User: The target is a polymerase beta nucleotidyltransferase domain-containing protein from Comamonadaceae.

Target sequence: MSEHAPPSPQQASQAIRQCLPQARAAWLFGSAAHGGARFGPGSDIDIAVRLPQPLGGPALLHAAEQLAQRLGHEVDLLDFDRLPTVMQVQVMHTGELLFNDSGAEHLDHCSRILTEYQHIQRWRQPMVQQLLAQLQQAQP

Starting binder sequence: GIADLRLARLILRLAGEIVAESRREAEAMLRKGEIPDEEFRYAKEAQRAVAFSAYMTARKILRRAGLEQYLQ

A model of the two together, with the target as the first chain:
Amino acid sequence: MSEHAPPSPQQASQAIRQCLPQARAAWLFGSAAHGGARFGPGSDIDIAVRLPQPLGGPALLHAAEQLAQRLGHEVDLLDFDRLPTVMQVQVMHTGELLFNDSGAEHLDHCSRILTEYQHIQRWRQPMVQQLLAQLQQAQP
Amino acid sequence: GIADLRLARLILRLAGEIVAESRREAEAMLRKGEIPDEEFRYAKEAQRAVAFSAYMTARKILRRAGLEQYLQ
Repeated sequence: MSEHAPPSPQQASQAIRQCLPQARAAWLFGSAAHGGARFGPGSDIDIAVRLPQPLGGPALLHAAEQLAQRLGHEVDLLDFDRLPTVMQVQVMHTGELLFNDSGAEHLDHCSRILTEYQHIQRWRQPMVQQLLAQLQQAQP
Repeated sequence: GIADLRLARLILRLAGEIVAESRREAEAMLRKGEIPDEEFRYAKEAQRAVAFSAYMTARKILRRAGLEQYLQ
């Protein structure tokens, strides 16, 4: 069968529910998301999950291995709440939400992340602009 | 070649100087009570993001030029 096809959202959701029943939200992102147009041989399945309590690195690796067994591809499993804000925004914007068990709390959480991102950008944007300007001036 | 090494090192130096100035400014503002702890945290996250992006850009330049060993 097509071992190069990405999992369906339903297949991914089911695997996550079985391997990480405590997960209260999950995203499929990267090449496997949105029908997997860029998914090919050797592609990893990128999954981010929200957990009520953080898992340590070994526990995350173990869960990723269990997911890989069920999904037939290597899995890169991320703890969404431990990601840097910029990466959280990337997952939210480019990923496919698989499930959300937390209702309005989930929306509030995502809204706070976007608000934090706006604050971070206020400090970041001027530095980036200054760097680009100084690089342009230093290049003959 | 040499131009790639100079560019990568320039990016890292300028980013380092800009981040350091931002850090000093944010620390001074916090000390004077001009920003709260939470805003200072956002500044630190922004500083780390700029430094990381500069590092990755320099690494990409050197890797394409076959000079990654000079990235220390």

Model: Every structure and binding outcome discussed here comes from computation rather than measurement.

User: What does Ile35Val/Gln47Phe/Ala49Gln do to the starting binder?

Model: Computed binding stays about level. Val35, in the binder's loop, still packs against target Trp123, and Phe47, in its second helix, keeps the contact with target Met127. Gln49 reaches more of the target than alanine does, but only grazes it. Elsewhere, binder Met29 gains contact with Trp123, while binder Arg41 loses its salt bridge to target Glu116. The starting sequence remains the working design.

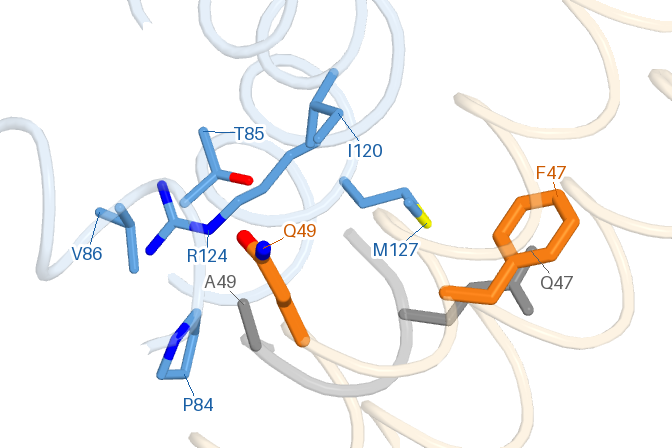
Ala49Gln and Gln47Phe near target Pro84, Thr85, Val86, Ile120, Arg124 and Met127, with old side chains gray, new ones orange and target residues blue. Throughout, dashed lines are the polar contacts of just the one model drawn; the text follows the consensus of the predictions, so the two can differ.

User: What about Ile18Asn/Tyr42His/Val50Asp?

Model: Computed binding goes down sharply, and no reliable pose emerges. In the working design, Ile18 lies against target Met127, Gln130 and Leu131, Tyr42 against Glu116, His119 and Ile120, and Val50 against Met127. Polar or charged groups beside the oily Met127 are plausibly costly, though the substitutions cannot be judged separately.

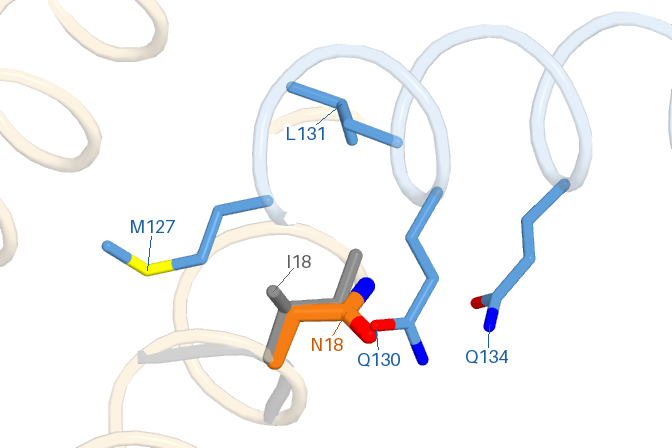
Ile18Asn, laid onto the earlier pose, with target Met127, Gln130, Leu131 and Gln134.

User: And Ala49Asn alone?

Model: The predicted effect is neutral. Where alanine only brushes target Arg124, asparagine hydrogen-bonds to it and packs against target Val86. The added contacts bring no clear gain, so the working design keeps alanine.

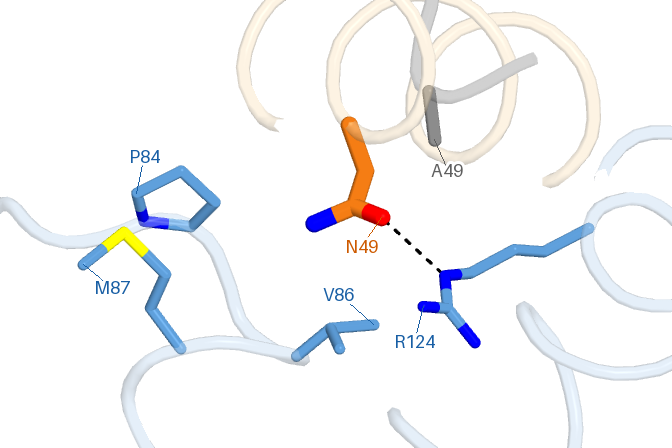
Ala49Asn with target Pro84, Val86, Met87 and Arg124.

User: What happens with Leu10Ala, in the first helix?

Model: Predicted binding hardly moves. Leucine packs against target Leu135, which the shorter alanine scarcely reaches. Binder Ile11 and Leu14 also cover Leu135 in the working design, which may make this contact dispensable.

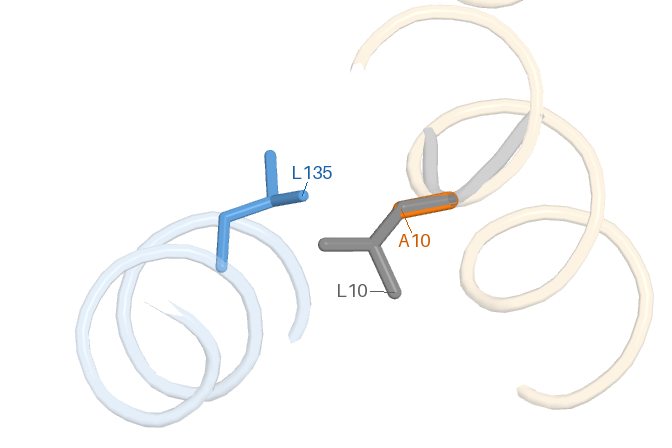
Leu10Ala beside target Leu135, with the old binder laid onto the new pose.

User: How does Leu30His/Glu38Gln/Tyr42Arg fare?

Model: It is predicted to bind about as tightly as the working design. Binder positions 30 and 38 make no lasting target contact before or after. Arg42 preserves tyrosine's packing against target Glu116, His119 and Ile120 and adds a salt bridge to Glu116, so a long charged side chain can apparently stand in for the ring. Binder Glu45 also gains a hydrogen bond to the backbone of target Thr85.

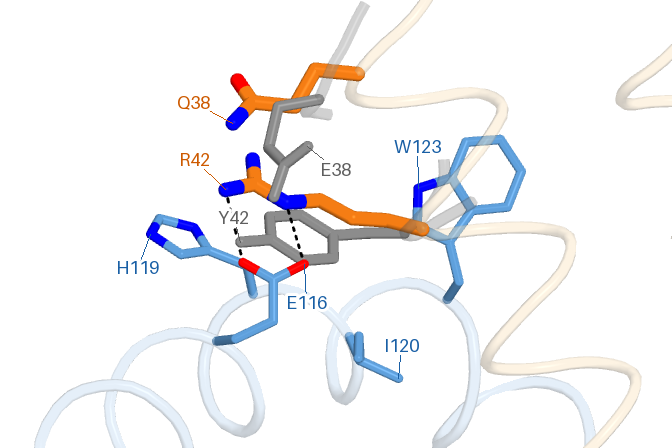
Tyr42Arg and Glu38Gln with target Glu116, His119, Ile120 and Trp123.

User: What does Glu39Lys/Arg41Ile/Ala46Gly do?

Model: It is predicted to diminish binding severely, leaving no dependable pose. In the working design, Glu39 packs against and hydrogen-bonds to target Trp123, Arg41 pairs with target Glu116, and Ala46 rests on target Trp123 and Arg124. Lysine reverses the charge at 39, isoleucine cannot form a salt bridge, and glycine removes a methyl group and tends to loosen helices. Any of these could contribute.

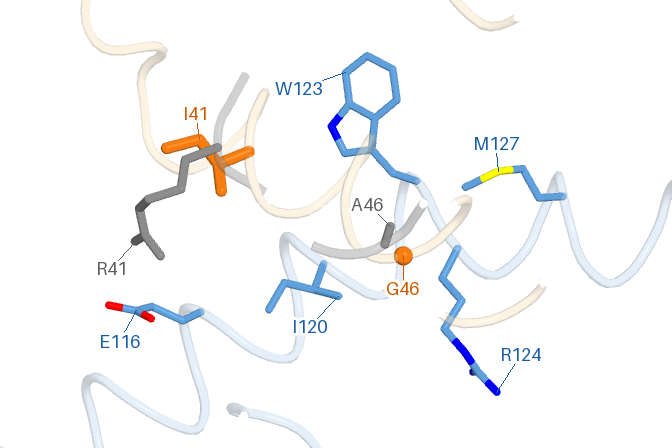
Ala46Gly and Arg41Ile, laid onto the earlier pose, with target Glu116, Ile120, Trp123, Arg124 and Met127.

User: And Ala15His?

Model: Computed binding is essentially unchanged. Alanine in the binder's first helix packs against target Leu131, whereas the larger, more polar histidine only skims it. That small contact seems to matter little.

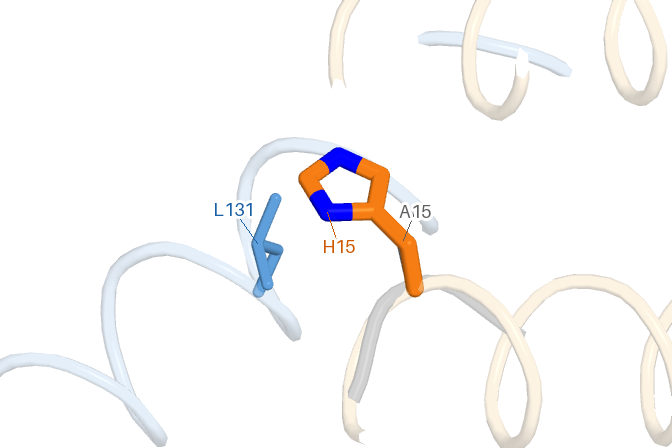
Ala15His beside target Leu131, with the old binder laid onto the new pose.

User: What comes of Gly1Arg/Glu45Lys/Met56Trp?

Model: Computed binding goes up, and this variant becomes the working design. Met56 has no stable target contact, but tryptophan's broad ring packs against target Asp76, Leu78 and Met87. Lys45 keeps the contact with target Ile120 and forms a salt bridge with Glu116, which glutamate would repel. Position 1 stays out of contact.

Elsewhere, binder Lys60 and Arg63 gain salt bridges to target Asp44 and Asp76 respectively, and binder Met29 meets Trp123. Binder Arg41 loses its bridge to Glu116, and Tyr42 its packing on Ile120. The interface seems to extend along the binder's second helix, but no single substitution can take the credit.

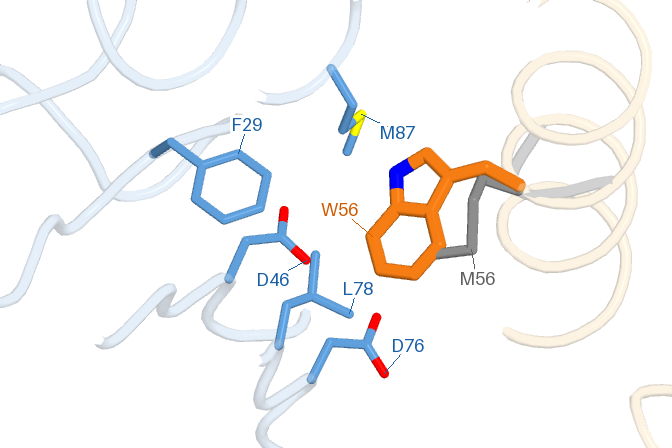
Met56Trp with target Phe29, Asp46, Asp76, Leu78 and Met87, with the old binder laid onto the new pose.

User: From there, what about Trp56Ile/Arg59His/Arg64His?

Model: The predicted effect is negligible. All three positions lose contact with the target: tryptophan's packing goes, as do Arg59's salt bridge to Asp76 and Arg64's light touch on Gly42 and Ser43. Binder Tyr42 gains packing on target Glu116 and Ile120, while Met29, Ala49 and Phe52 lose some of theirs. The contacts do not explain the level result, which cautions against calling Trp56 essential. The working design stays as it is.

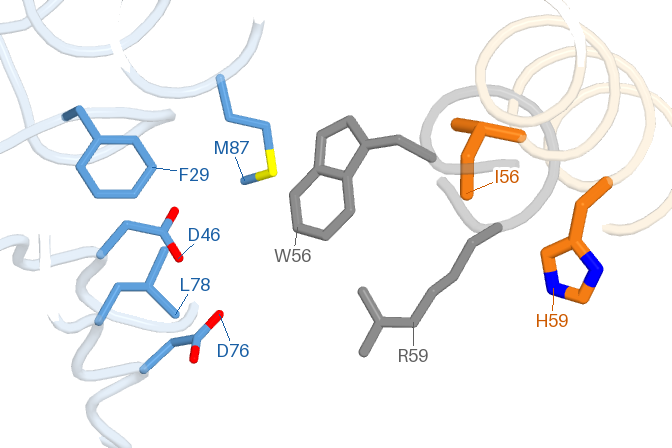
Trp56Ile and Arg59His with target Phe29, Asp46, Asp76, Leu78 and Met87.

User: How about Leu7Ser/Ala46Gln/Lys60Asn?

Model: This variant is predicted to bind more weakly. Asn60 loses lysine's salt bridges to target Asp44, Asp46 and Asp76, and Ser7 loses a faint contact with target Gln139. Gln46 adds hydrogen bonds to target Glu116 and Arg124 and packing on Ile120, and binder Glu39 gains contacts too, but binder Lys45, Ala49 and Phe52 lose packing. The missing positive charge is a plausible cause, as is a shift around the bulkier residue 46.

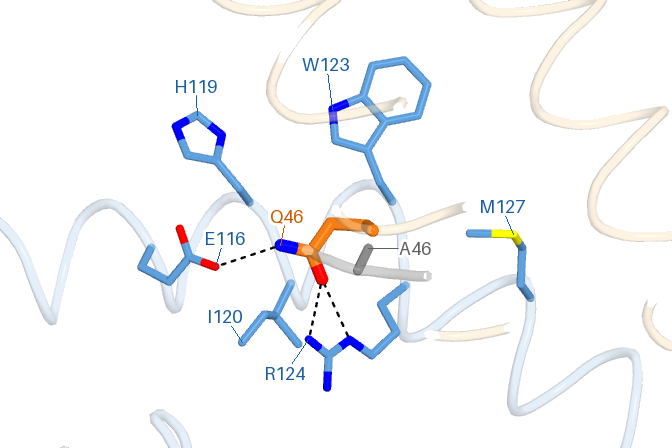
Ala46Gln with target Glu116, His119, Ile120, Trp123, Arg124 and Met127.

User: What does Arg41Tyr do?

Model: Predicted binding holds steady. Arg41 has no persistent target contact in the current working design, while tyrosine hydrogen-bonds to target Glu116. Binder Arg48 gains a hydrogen bond to the backbone of target Arg82, and binder Glu39 loses packing on Trp123. Another partner for Glu116 may add little when binder Lys45 already pairs with it.

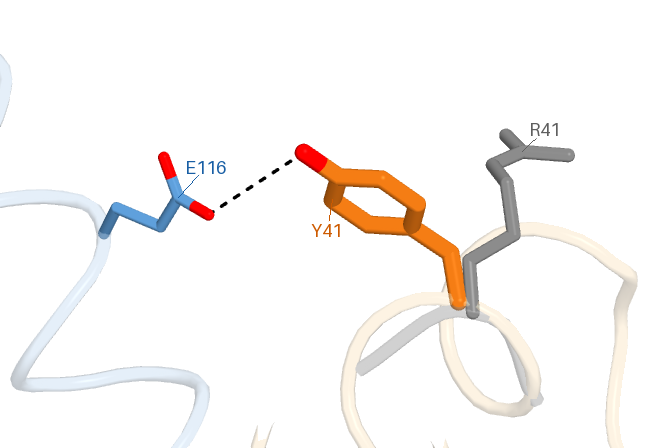
Arg41Tyr beside target Glu116.

User: And Leu7Phe?

Model: There is no appreciable change in computed binding. Leucine grazes target Gln139, and phenylalanine grazes Leu135 as well. The ring seems too peripheral to bury much surface.

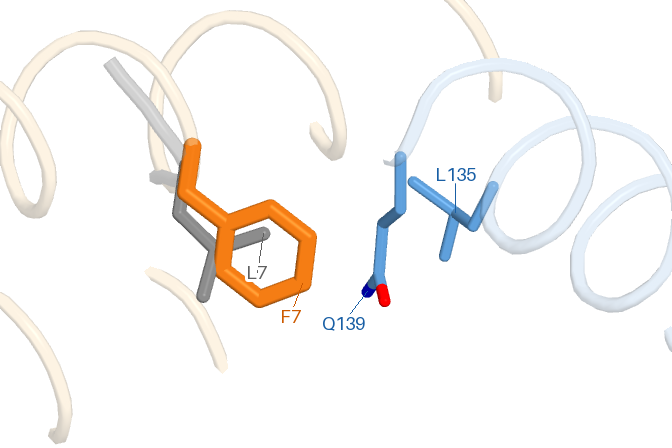
Leu7Phe with target Leu135 and Gln139.

User: What about Leu14Glu?

Model: The predicted effect is neutral. Leucine packs against target Leu131, Gln134 and Leu135, whereas glutamate keeps only the polar Gln134. Binder Ala15 picks up contact with Leu131. Tolerance of a charge here suggests that this end of the first helix contributes modestly.

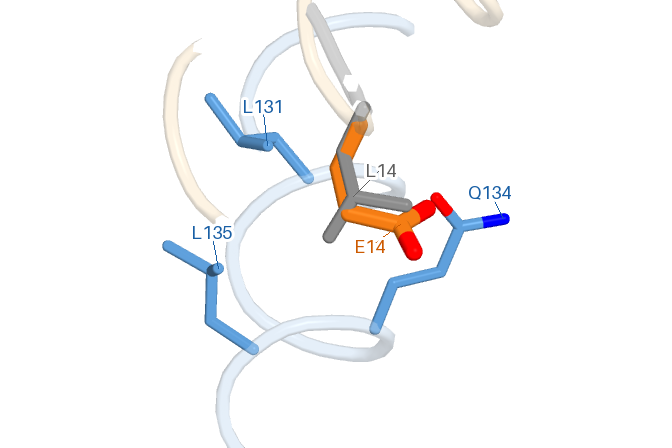
Leu14Glu with target Leu131, Gln134 and Leu135.

User: How does Ser22Asn compare?

Model: Computed binding is much the same. Both small polar side chains pack against target Met127, so the swap seems conservative. Binder Arg48 gains contacts with target Pro84 and the backbone of Arg82, without a clear benefit.

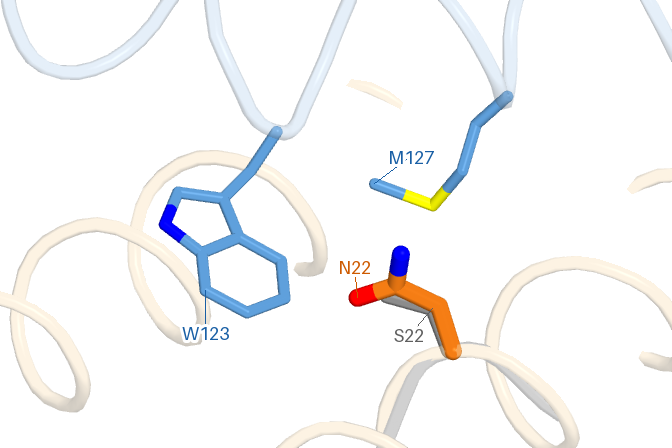
Ser22Asn with target Trp123 and Met127.

User: What happens with Glu39Tyr/Arg59Asn/Arg63Leu?

Model: The predicted effect is strongly negative, and the binder has no trustworthy placement. In the working design, Glu39 forms a salt bridge with target Arg122 and a hydrogen bond with Trp123. Arg59 pairs with target Asp76, and Arg63 with Asp44, Glu74 and Asp76. The replacements are all uncharged, removing charge pairing at both ends of the second helix. Since an earlier variant tolerates losing Arg59, positions 39 and 63 are the likelier causes.

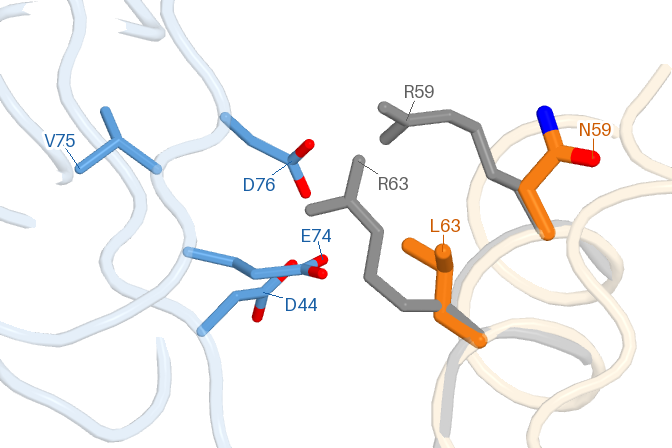
Arg63Leu and Arg59Asn, laid onto the earlier pose, with target Asp44, Glu74, Val75 and Asp76.

User: And Leu7His/Glu39Leu/Arg64Met?

Model: Computed binding goes down steeply, with no credible pose. Leu7 and Arg64 only brush the target in the working design, and both are replaced in other variants without a predicted loss. Suspicion therefore falls on binder position 39, where leucine can neither pair with target Arg122 nor hydrogen-bond to Trp123. That remains an inference, since Glu39 is never changed alone.

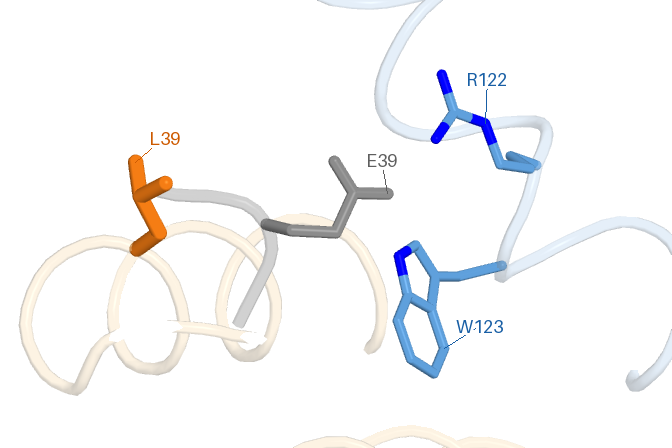
Glu39Leu, laid onto the earlier pose, with target Arg122 and Trp123.

User: What does Leu14Phe/Ala26Glu/Phe52Lys do?

Model: It is predicted to bind far more weakly, and its pose is unresolved. In the working design, Ala26 sits against target Trp123 and Phe52 against the hydrophobic Leu83, Pro84 and Met87. Putting charges on those nonpolar surfaces is probably unfavorable. Binder position 14 accepts glutamate, but a bulky ring could still crowd target Leu131, Gln134 and Leu135, so the cause is uncertain.

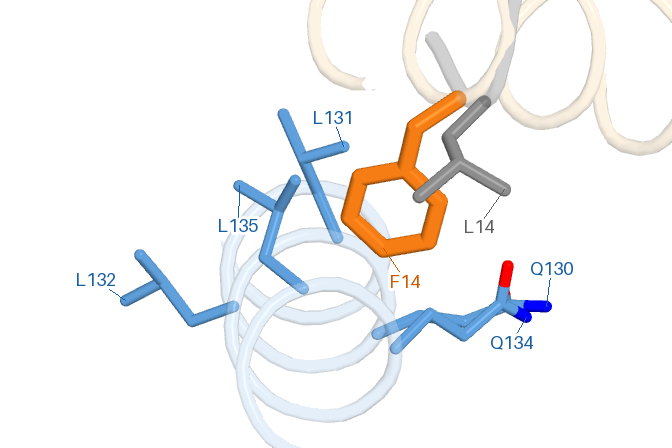
Leu14Phe, laid onto the earlier pose, with target Gln130, Leu131, Leu132, Gln134 and Leu135.

User: How about Ile18Val/Glu21Asn/Gln47Trp?

Model: Predicted binding neither rises nor falls appreciably. Val18 retains isoleucine's contacts with target Met127, Gln130 and Leu131, Trp47 packs on Met127 as glutamine does, and position 21 stays off the interface. Binder Glu39 adds a backbone hydrogen bond with target Trp123. Keeping nonpolar surfaces against Met127 seems sufficient, with no evident reward for extra bulk at 47.

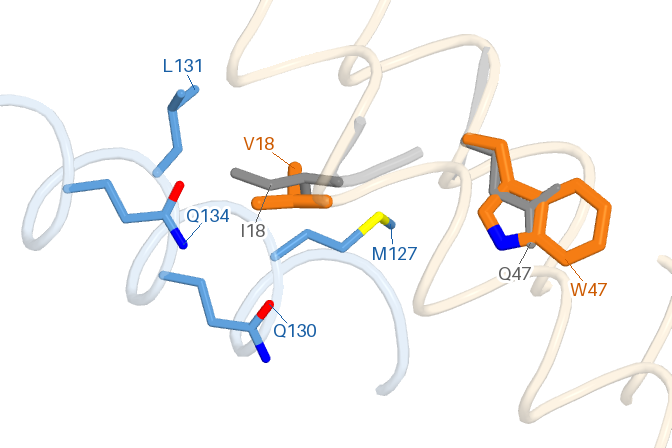
Ile18Val and Gln47Trp with target Met127, Gln130, Leu131 and Gln134.

User: What does Ala49Asn do in the current working design?

Model: Here it is predicted to boost binding, and it is carried forward. Alanine packs only against target Val86. Asparagine packs against Pro84, Val86 and Ile120 and hydrogen-bonds to the backbone of Thr85 and Val86, although binder Glu39 loses its packing on Trp123. In the starting binder, the same substitution bonds to target Arg124 instead and has a neutral predicted effect. The intervening substitutions may position the helix so that the amide can reach the loop's backbone.

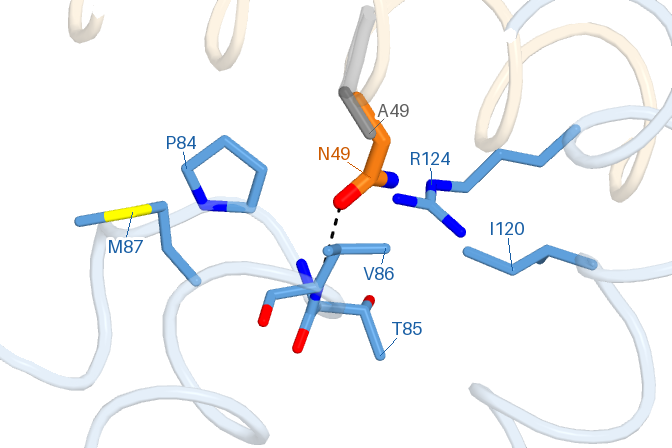
Ala49Asn with target Pro84, Thr85, Val86, Met87, Ile120 and Arg124.

User: Which design is best overall?

Model: The one carrying Gly1Arg/Glu45Lys/Ala49Asn/Met56Trp. It is predicted to bind far more tightly than the starting binder, with a confidently modelled interface.

Its sequence is: RIADLRLARLILRLAGEIVAESRREAEAMLRKGEIPDEEFRYAKKAQRNVAFSAYWTARKILRRAGLEQYLQ

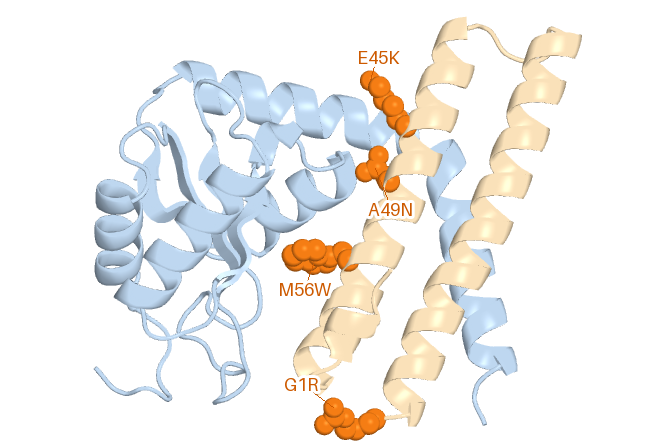
The final complex, with the target pale blue, the binder pale orange and side chains that differ from the start as orange spheres.

User: So what does this target want from a binder?

Model: The predictions favor a binder that covers the target's helical face around Trp123, Met127 and Leu131 and continues onto the patch at Leu83 to Met87. That suggests hydrophobic residues at binder positions 18, 50 and 52, and probably alanine at 46. Asparagine at binder 49, bonding to the backbone of target Thr85 and Val86, is the only substitution with a predicted gain on its own, and that gain depends on its background.

They also favor complementary charges: glutamate at binder 39 for target Arg122 and Trp123, lysine at 45 for Glu116, and positive side chains at 60 and 63 for the acidic cluster of Asp44, Asp46, Glu74 and Asp76. Tryptophan at binder 56 covers target Phe29, Leu78 and Met87, though it appears replaceable. Binder positions 7, 10, 14, 15, 22, 41 and 47 each tolerate some change.

The predictions argue against replacing Glu39, removing the positive charge at 60 or 63, and placing charges against the target's hydrophobic patches, although those warnings all rest on variants with several substitutions.